Designing a minibinder against a Jeongeupia RRM protein

The starting design is a helical minibinder of 94 residues that finds no reliable position on its target, an RRM domain-containing protein from Jeongeupia. The target sequence shown may be just one domain of that protein.

Starting design: NRALEIIDKIDDILLKQILQLIEMIKYTRRMIRRFRRQAQQQQQAQQQQGGGQSASQQIRKLKRRLRILIKLLRFLKRILRILRKIRKKLKQSQ

Target: MTAILIGNLPPETSADDVRTLFTDLGMSAEVSDVTIAEGLGEKLAASVTIACSSAAAEVLVQKLNGHFWNGRELNASYNPFGQ

In silico complex, binder last:
Amino acid sequence: MTAILIGNLPPETSADDVRTLFTDLGMSAEVSDVTIAEGLGEKLAASVTIACSSAAAEVLVQKLNGHFWNGRELNASYNPFGQ
Amino acid sequence: NRALEIIDKIDDILLKQILQLIEMIKYTRRMIRRFRRQAQQQQQAQQQQGGGQSASQQIRKLKRRLRILIKLLRFLKRILRILRKIRKKLKQSQ
Repeated sequence: MTAILIGNLPPETSADDVRTLFTDLGMSAEVSDVTIAEGLGEKLAASVTIACSSAAAEVLVQKLNGHFWNGRELNASYNPFGQ
Repeated sequence: NRALEIIDKIDDILLKQILQLIEMIKYTRRMIRRFRRQAQQQQQAQQQQGGGQSASQQIRKLKRRLRILIKLLRFLKRILRILRKIRKKLKQSQ
């Protein structure tokens, strides 16, 4: 299991919205868990747990970093505690 | 504007730390479950090994770590609530 951190999500983004984001990016691995943390202002962050290799996770992080989604540039990184 | 920028940077840092703590809590709970399964298997095999750390000792250590992690998570969430009030006040003055 691998976890990816996604930042700068729009407010009121749901876990289902995050799952849809991964599906739209062509992700075939199953997302098993999405944890959302609310920030102070107009943004959310999420930790997404997926069943993929570390190499696949790095590719996915590269796709997510800088990806424009719902008017926002997302950031992403590998969560070192996701295993 | 500068104060709001500083608060935004602190928000980014705290959110990453909160998510990292949540994942550490999940991992610690998984380890507790694994050691409970190991202890059950050892009891069924009627095997007890003296010396070293037993499964019950390992579970106790992990439960202490879990309590610390949960307290830290609550602390960070409390800091966020305080910053939210400050940010709201700053936006009203703008």

All structures and binding effects here are inferred by computation, not observed in experiments. Each mutant is made from the best design so far, called the current lead, and compared with it. Substitutions are always in the binder, and target residues are identified as such.

1. What happens with L15M, in the first helix, where the leucine has no dependable contacts to begin with? The mutant is predicted to bind far more tightly and becomes the current lead. The binder now has a defined position, with M15 resting against target strand residues A37 and A45 and target loop residues E38, G39, K43 and L44. Methionine is longer than leucine and unbranched, which may let it follow the surface where the strands meet the loop.

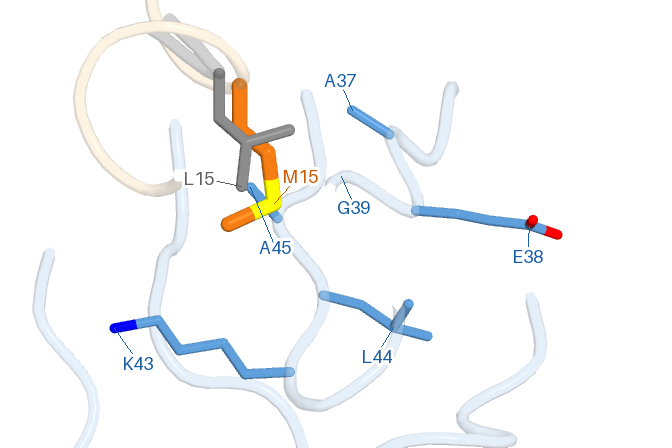
L15M is shown with target A37, E38, G39, K43, L44 and A45, with the old side chain in gray, the new one in orange and target residues in blue. These views use one predicted model apiece and draw its polar contacts as dashes; the discussion ignores those that don't recur across predictions.

2. D8 forms a salt bridge with target K43, while R87, in the second helix, pairs with target E42, lies against target L40 and hydrogen-bonds to its backbone. What do D8Q and R87Y do together? Predicted binding is far weaker, and both are discarded. The binder no longer settles in a reliable position. Losing the charge pairs with the target loop is a likely cause, though this mutant cannot show which loss matters more.

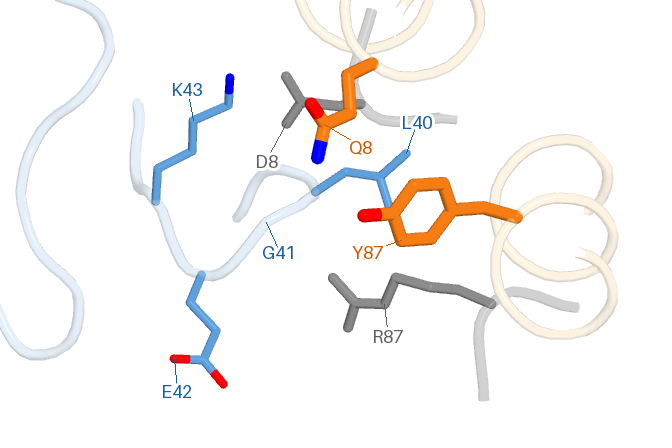
R87Y and D8Q are shown with target L40, G41, E42 and K43.

3. How does the binder respond to Q20D and Y27H, given that Q20 only grazes target N79 and Y27 only grazes target Q83? The mutant scores below the current lead and is dropped. D20 gains a hydrogen bond to target N79, H27 brushes target F81 and Q83, and binder R30 gains a hydrogen bond to the backbone of target Q83. These contacts do not explain the decline, a reminder that extra hydrogen bonds need not make a better design.

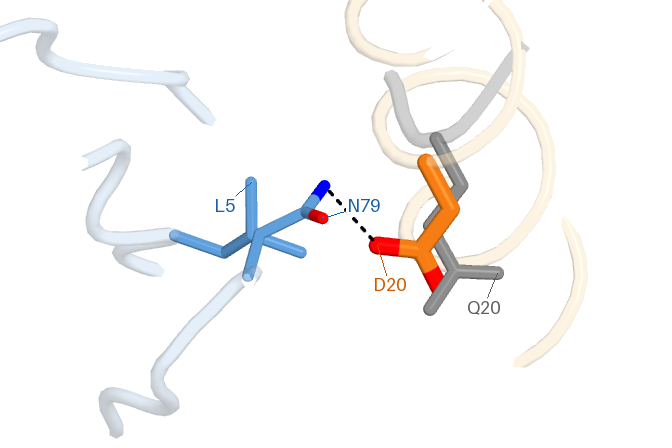
Q20D is shown with target L5 and N79.

4. L19 sits on the target's strands among L5, T35, A37, A45, A46 and S47, and binder Q20 lightly touches target N79. What follows from L19W with Q20K? The predicted effect is strongly negative, and neither is kept. No dependable binding arrangement remains. Tryptophan may be too large for the space that leucine fills, although the lysine could also contribute.

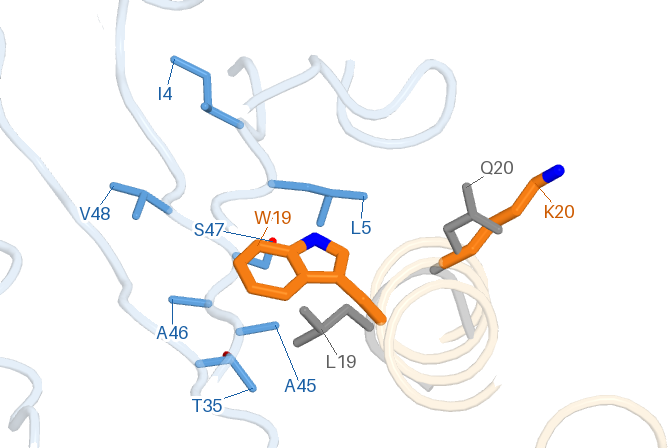
L19W and Q20K are overlaid on the earlier design's pose, with target I4, L5, T35, A45, A46, S47 and V48.

5. What does D8S do on its own, replacing the aspartate that pairs with target K43? It is predicted to weaken binding greatly, so D8 stays. The mutant cannot be placed on the target with confidence. Serine, like the glutamine tried earlier, is polar but uncharged, which suggests that the negative charge is what counts opposite this lysine.

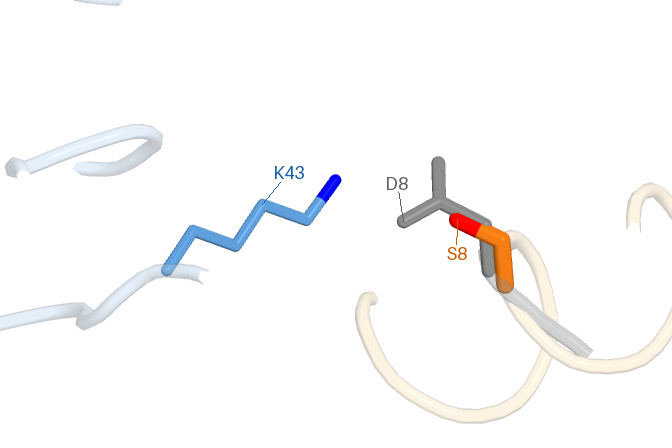
D8S is shown with target K43.

6. K26 makes a salt bridge with target D33 and a hydrogen bond with target T35. How does K26G fare? The mutant is predicted to bind far more weakly and is set aside. Its position on the target becomes uncertain. Glycine has no side chain to reach these strand residues and also tends to destabilize helices, so either effect could be responsible.

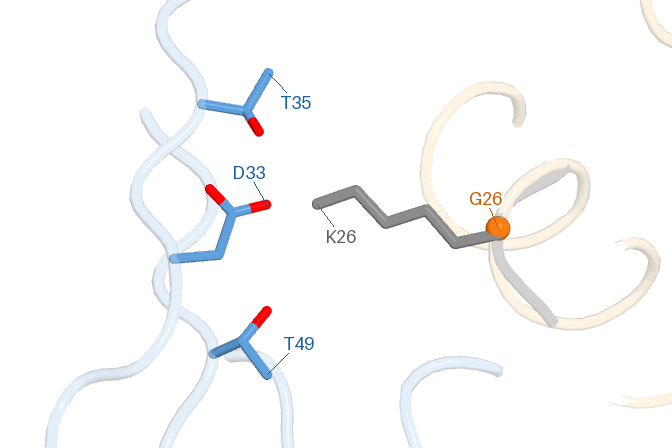
K26G is shown with target D33, T35 and T49.

7. In the second helix, L83 leans on target L40. What comes of L83M? Predicted binding is about the same, and the current lead keeps its leucine. M83 meets the same target residue, so this contact seems to accept either hydrophobic side chain.

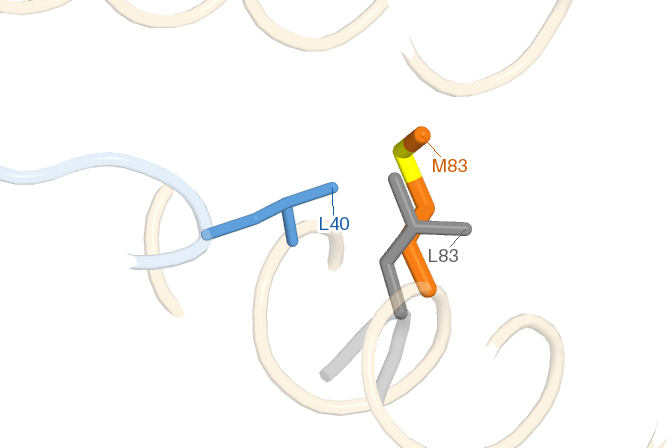
L83M is shown with target L40.

8. D11 lies against target G39 and L40 and hydrogen-bonds to the backbone of the latter, while binder M24 contacts target F81. What is the effect of D11G with M24Q? Predicted binding is weaker, and the pair is discarded. G11 hardly reaches target L40, whereas Q24 still meets target F81. Elsewhere, binder D8 and M15 lose their contacts with target K43, and L19 loses target T35, although E23 gains contact with target S47 and R84 with target L40. Removing the aspartate may loosen the hold on the loop, but the substitutions are not tested separately.

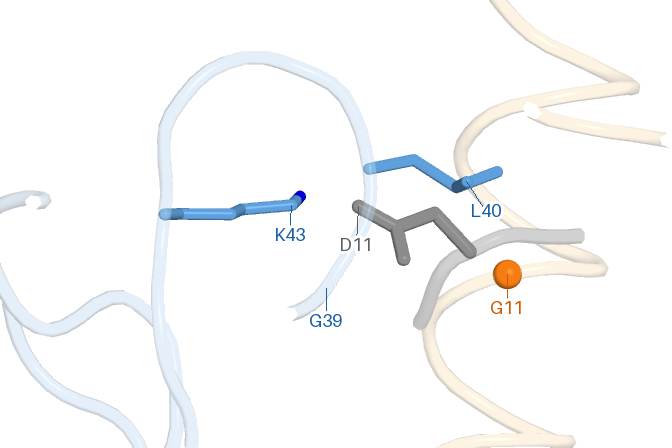
D11G is shown with target G39, L40 and K43.

9. I7 brushes target L40, Q20 brushes target N79, and R84 hydrogen-bonds to the backbone of target G39. Where do I7E, Q20H and R84V leave the design? It scores below the current lead, so none is carried forward. E7 remains at the fringe of target L40, H20 hydrogen-bonds to target N79 and meets target F81, and V84 rests on target L40 without the backbone bond. That lost bond or valine's poor fit to helices might contribute, but the contacts single out no cause.

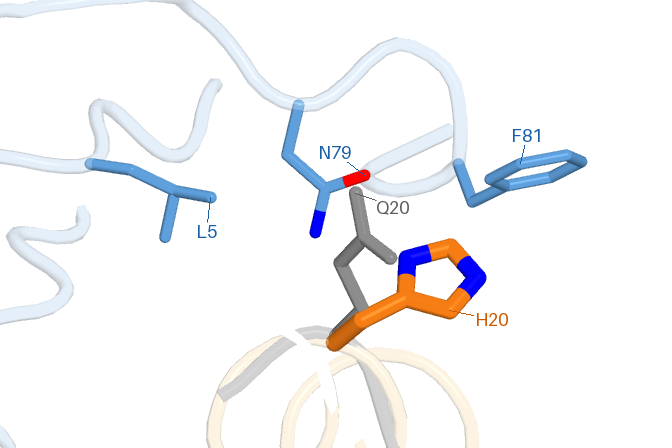
Q20H is shown with target L5, N79 and F81.

10. What about L19F alone, at the leucine that nestles among target L5, T35, A37, A45, A46 and S47? This mutant is predicted to bind much more weakly, and L19 is retained. The binder again lacks a settled position. Taken with the tryptophan mutant, the result suggests that this patch has room for leucine but not for an aromatic ring, however hydrophobic.

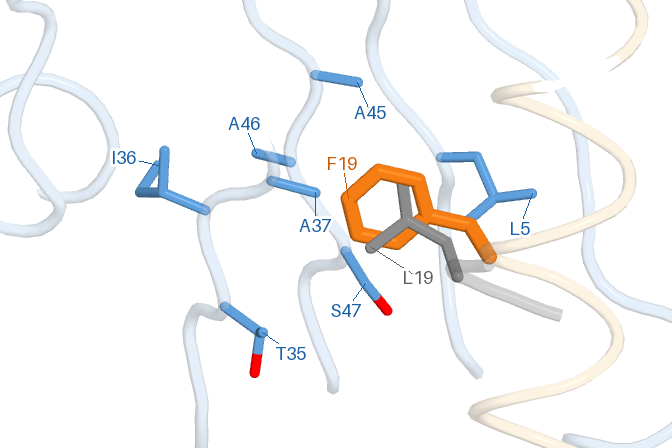
L19F is shown with target L5, T35, I36, A37, A45, A46 and S47.

11. R29, in the first helix, has no lasting contact with the target. What does R29K do? The predicted effect is neutral, and the arginine stays. K29 makes no steady contact either, and it preserves the positive charge, so the target probably encounters much the same binder.

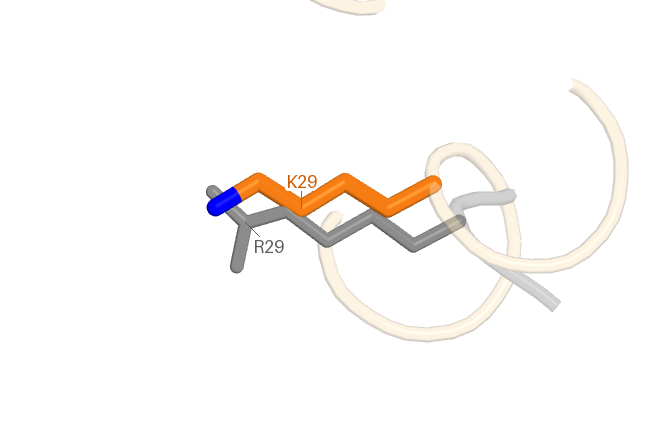
R29K is shown, with no target residue near enough to draw.

12. Q20 only just reaches target N79, while R87 bonds to the backbone of target L40, lies against that residue and forms a salt bridge with target E42. How do Q20I and R87H fare together? The mutant is predicted to bind more tightly and becomes the current lead. I20 sits against target L5 and P80, and H87 stays on target L40 while hydrogen-bonding to target E42. Binder K16 also gains a hydrogen bond to target N75, and L80 loses contact with target L40. Isoleucine plausibly suits its nonpolar neighbors better than glutamine would, though this mutant alone cannot divide the credit.

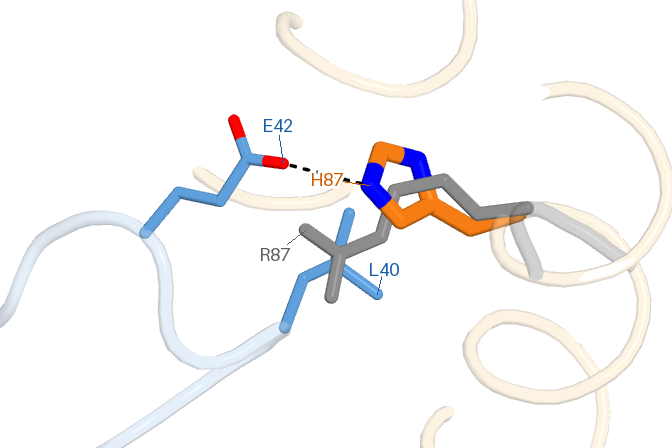
R87H is shown with target L40 and E42.

13. E23 hydrogen-bonds to target S47 and touches target N79, G50 has no steady partner, and R84 contacts target L40 and bonds to the backbone of target G39. What results from E23Y, G50E and R84K? The predicted effect is positive, and all three pass into the current lead. Y23 lies against target A3 and G82, E50 makes no lasting contact, and K84 keeps target L40 without the backbone bond. The tyrosine ring may cover those small residues well, and replacing glycine may steady the second helix, but neither effect is isolated.

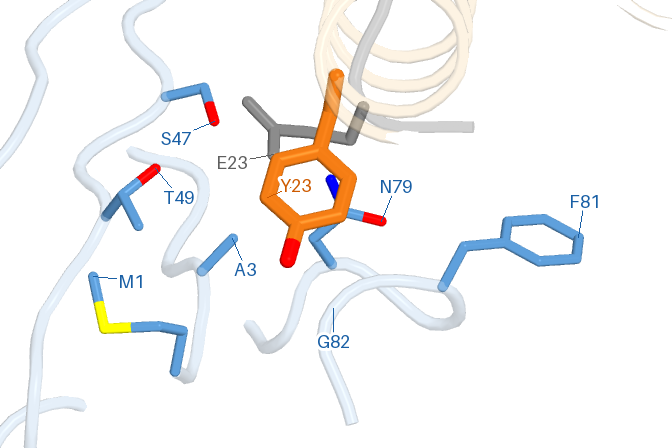
E23Y is shown with target M1, A3, S47, T49, N79, F81 and G82.

14. How does Q38M affect the design, at a first-helix glutamine with no regular target partner? The mutant scores about level with the current lead and is not adopted. M38 finds no partner either, so its added hydrophobic surface presumably has nothing on the target to cover.

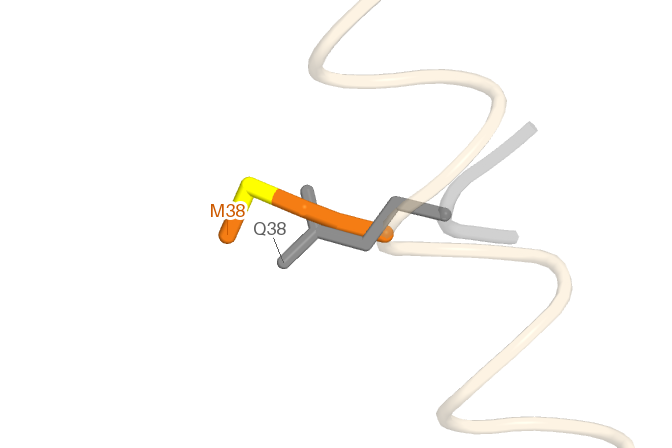
Q38M is shown, with no target residue within drawing range.

15. L80 rests against target G39. What happens with L80I? Predicted binding is essentially unchanged, and the leucine remains. I80 touches the same glycine, suggesting that this contact is insensitive to where the side chain branches.

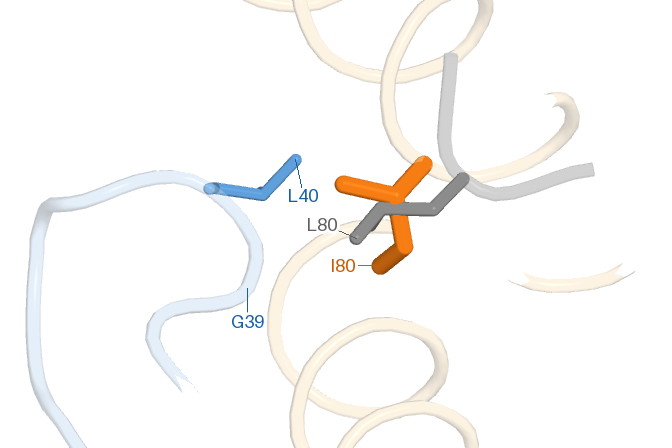
L80I is shown with target G39 and L40.

16. K88, in the second helix, makes no consistent contact with the target. What does K88R bring? The mutant is predicted to bind about as tightly as the current lead, which keeps K88. The arginine also forms no steady contact, and exchanging one positive side chain for another appears to matter little here.

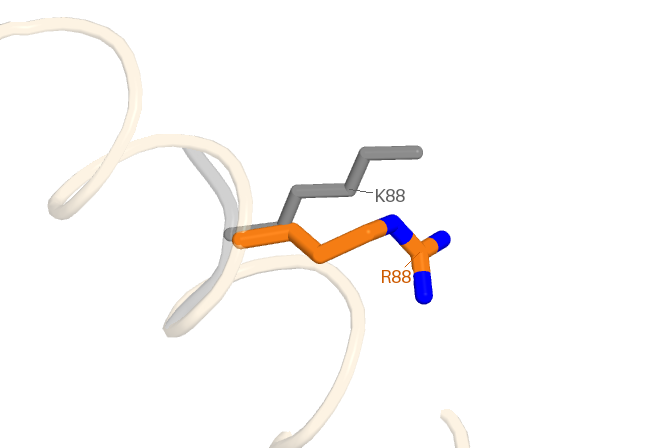
K88R is shown, with no target residue close enough to include.

17. I20 now contacts target L5, P80 and F81. What does I20Q do, restoring the original glutamine? It is predicted to weaken binding greatly, so the isoleucine stays. Q20 meets target N79, P80 and F81 but not target L5. Binder M15 also loses target K43, L44 and A45, while Y23 gains target T49. This single substitution shows the value of I20 in the current lead, and suggests that its hydrophobic contact helps seat the first helix as far away as M15.

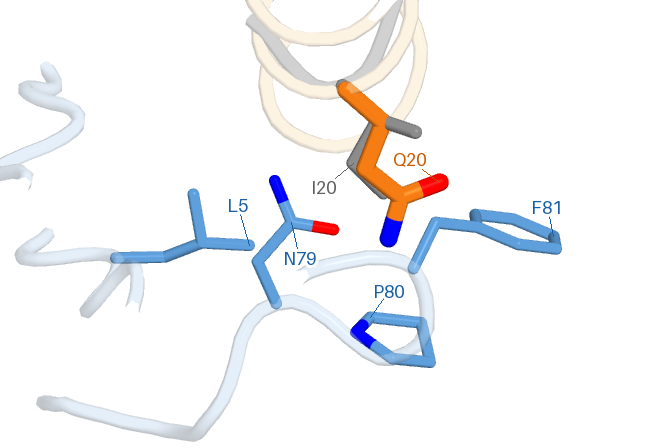
I20Q is shown with target L5, N79, P80 and F81.

The best design overall comes from mutant 13 and carries L15M, Q20I, E23Y, G50E, R84K and R87H. It is predicted to bind far more tightly than the starting design, with a confidently modelled interface.

Final design: NRALEIIDKIDDILMKQILILIYMIKYTRRMIRRFRRQAQQQQQAQQQQEGGQSASQQIRKLKRRLRILIKLLRFLKRILRILKKIHKKLKQSQ

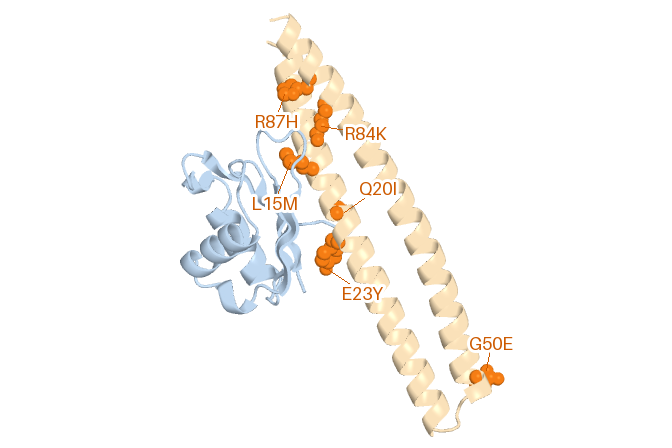
The whole final complex is shown with the target in pale blue, the binder in pale orange and the side chains that differ from the start as orange spheres.

The predictions favor a binder that lays well-fitted hydrophobic side chains across the target's strands and adjoining loops. On the first helix, that means a flexible methionine at 15 beside target A37 and A45, a leucine at 19 on the strands, and an isoleucine at 20 against target L5, P80 and F81. Tyrosine at 23 extends this surface to target A3 and G82, though its benefit is seen only alongside other substitutions.

Around that core, the predictions favor complementary charges: aspartate at 8 for target K43 and lysine at 26 for target D33. Aspartate at 11 may help by bonding to the backbone of target L40. The second helix meets the target's G39, L40 and E42 loop through binder L80, L83, K84, H87 and K91, and similar hydrophobic side chains are tolerated at 80 and 83.

The changes to avoid, by these predictions, are aromatic rings at 19, polar side chains at 20, and removal of the charged side chains at 8 and 26. The single substitutions at 29, 38 and 88, which lack steady target contacts, make little predicted difference.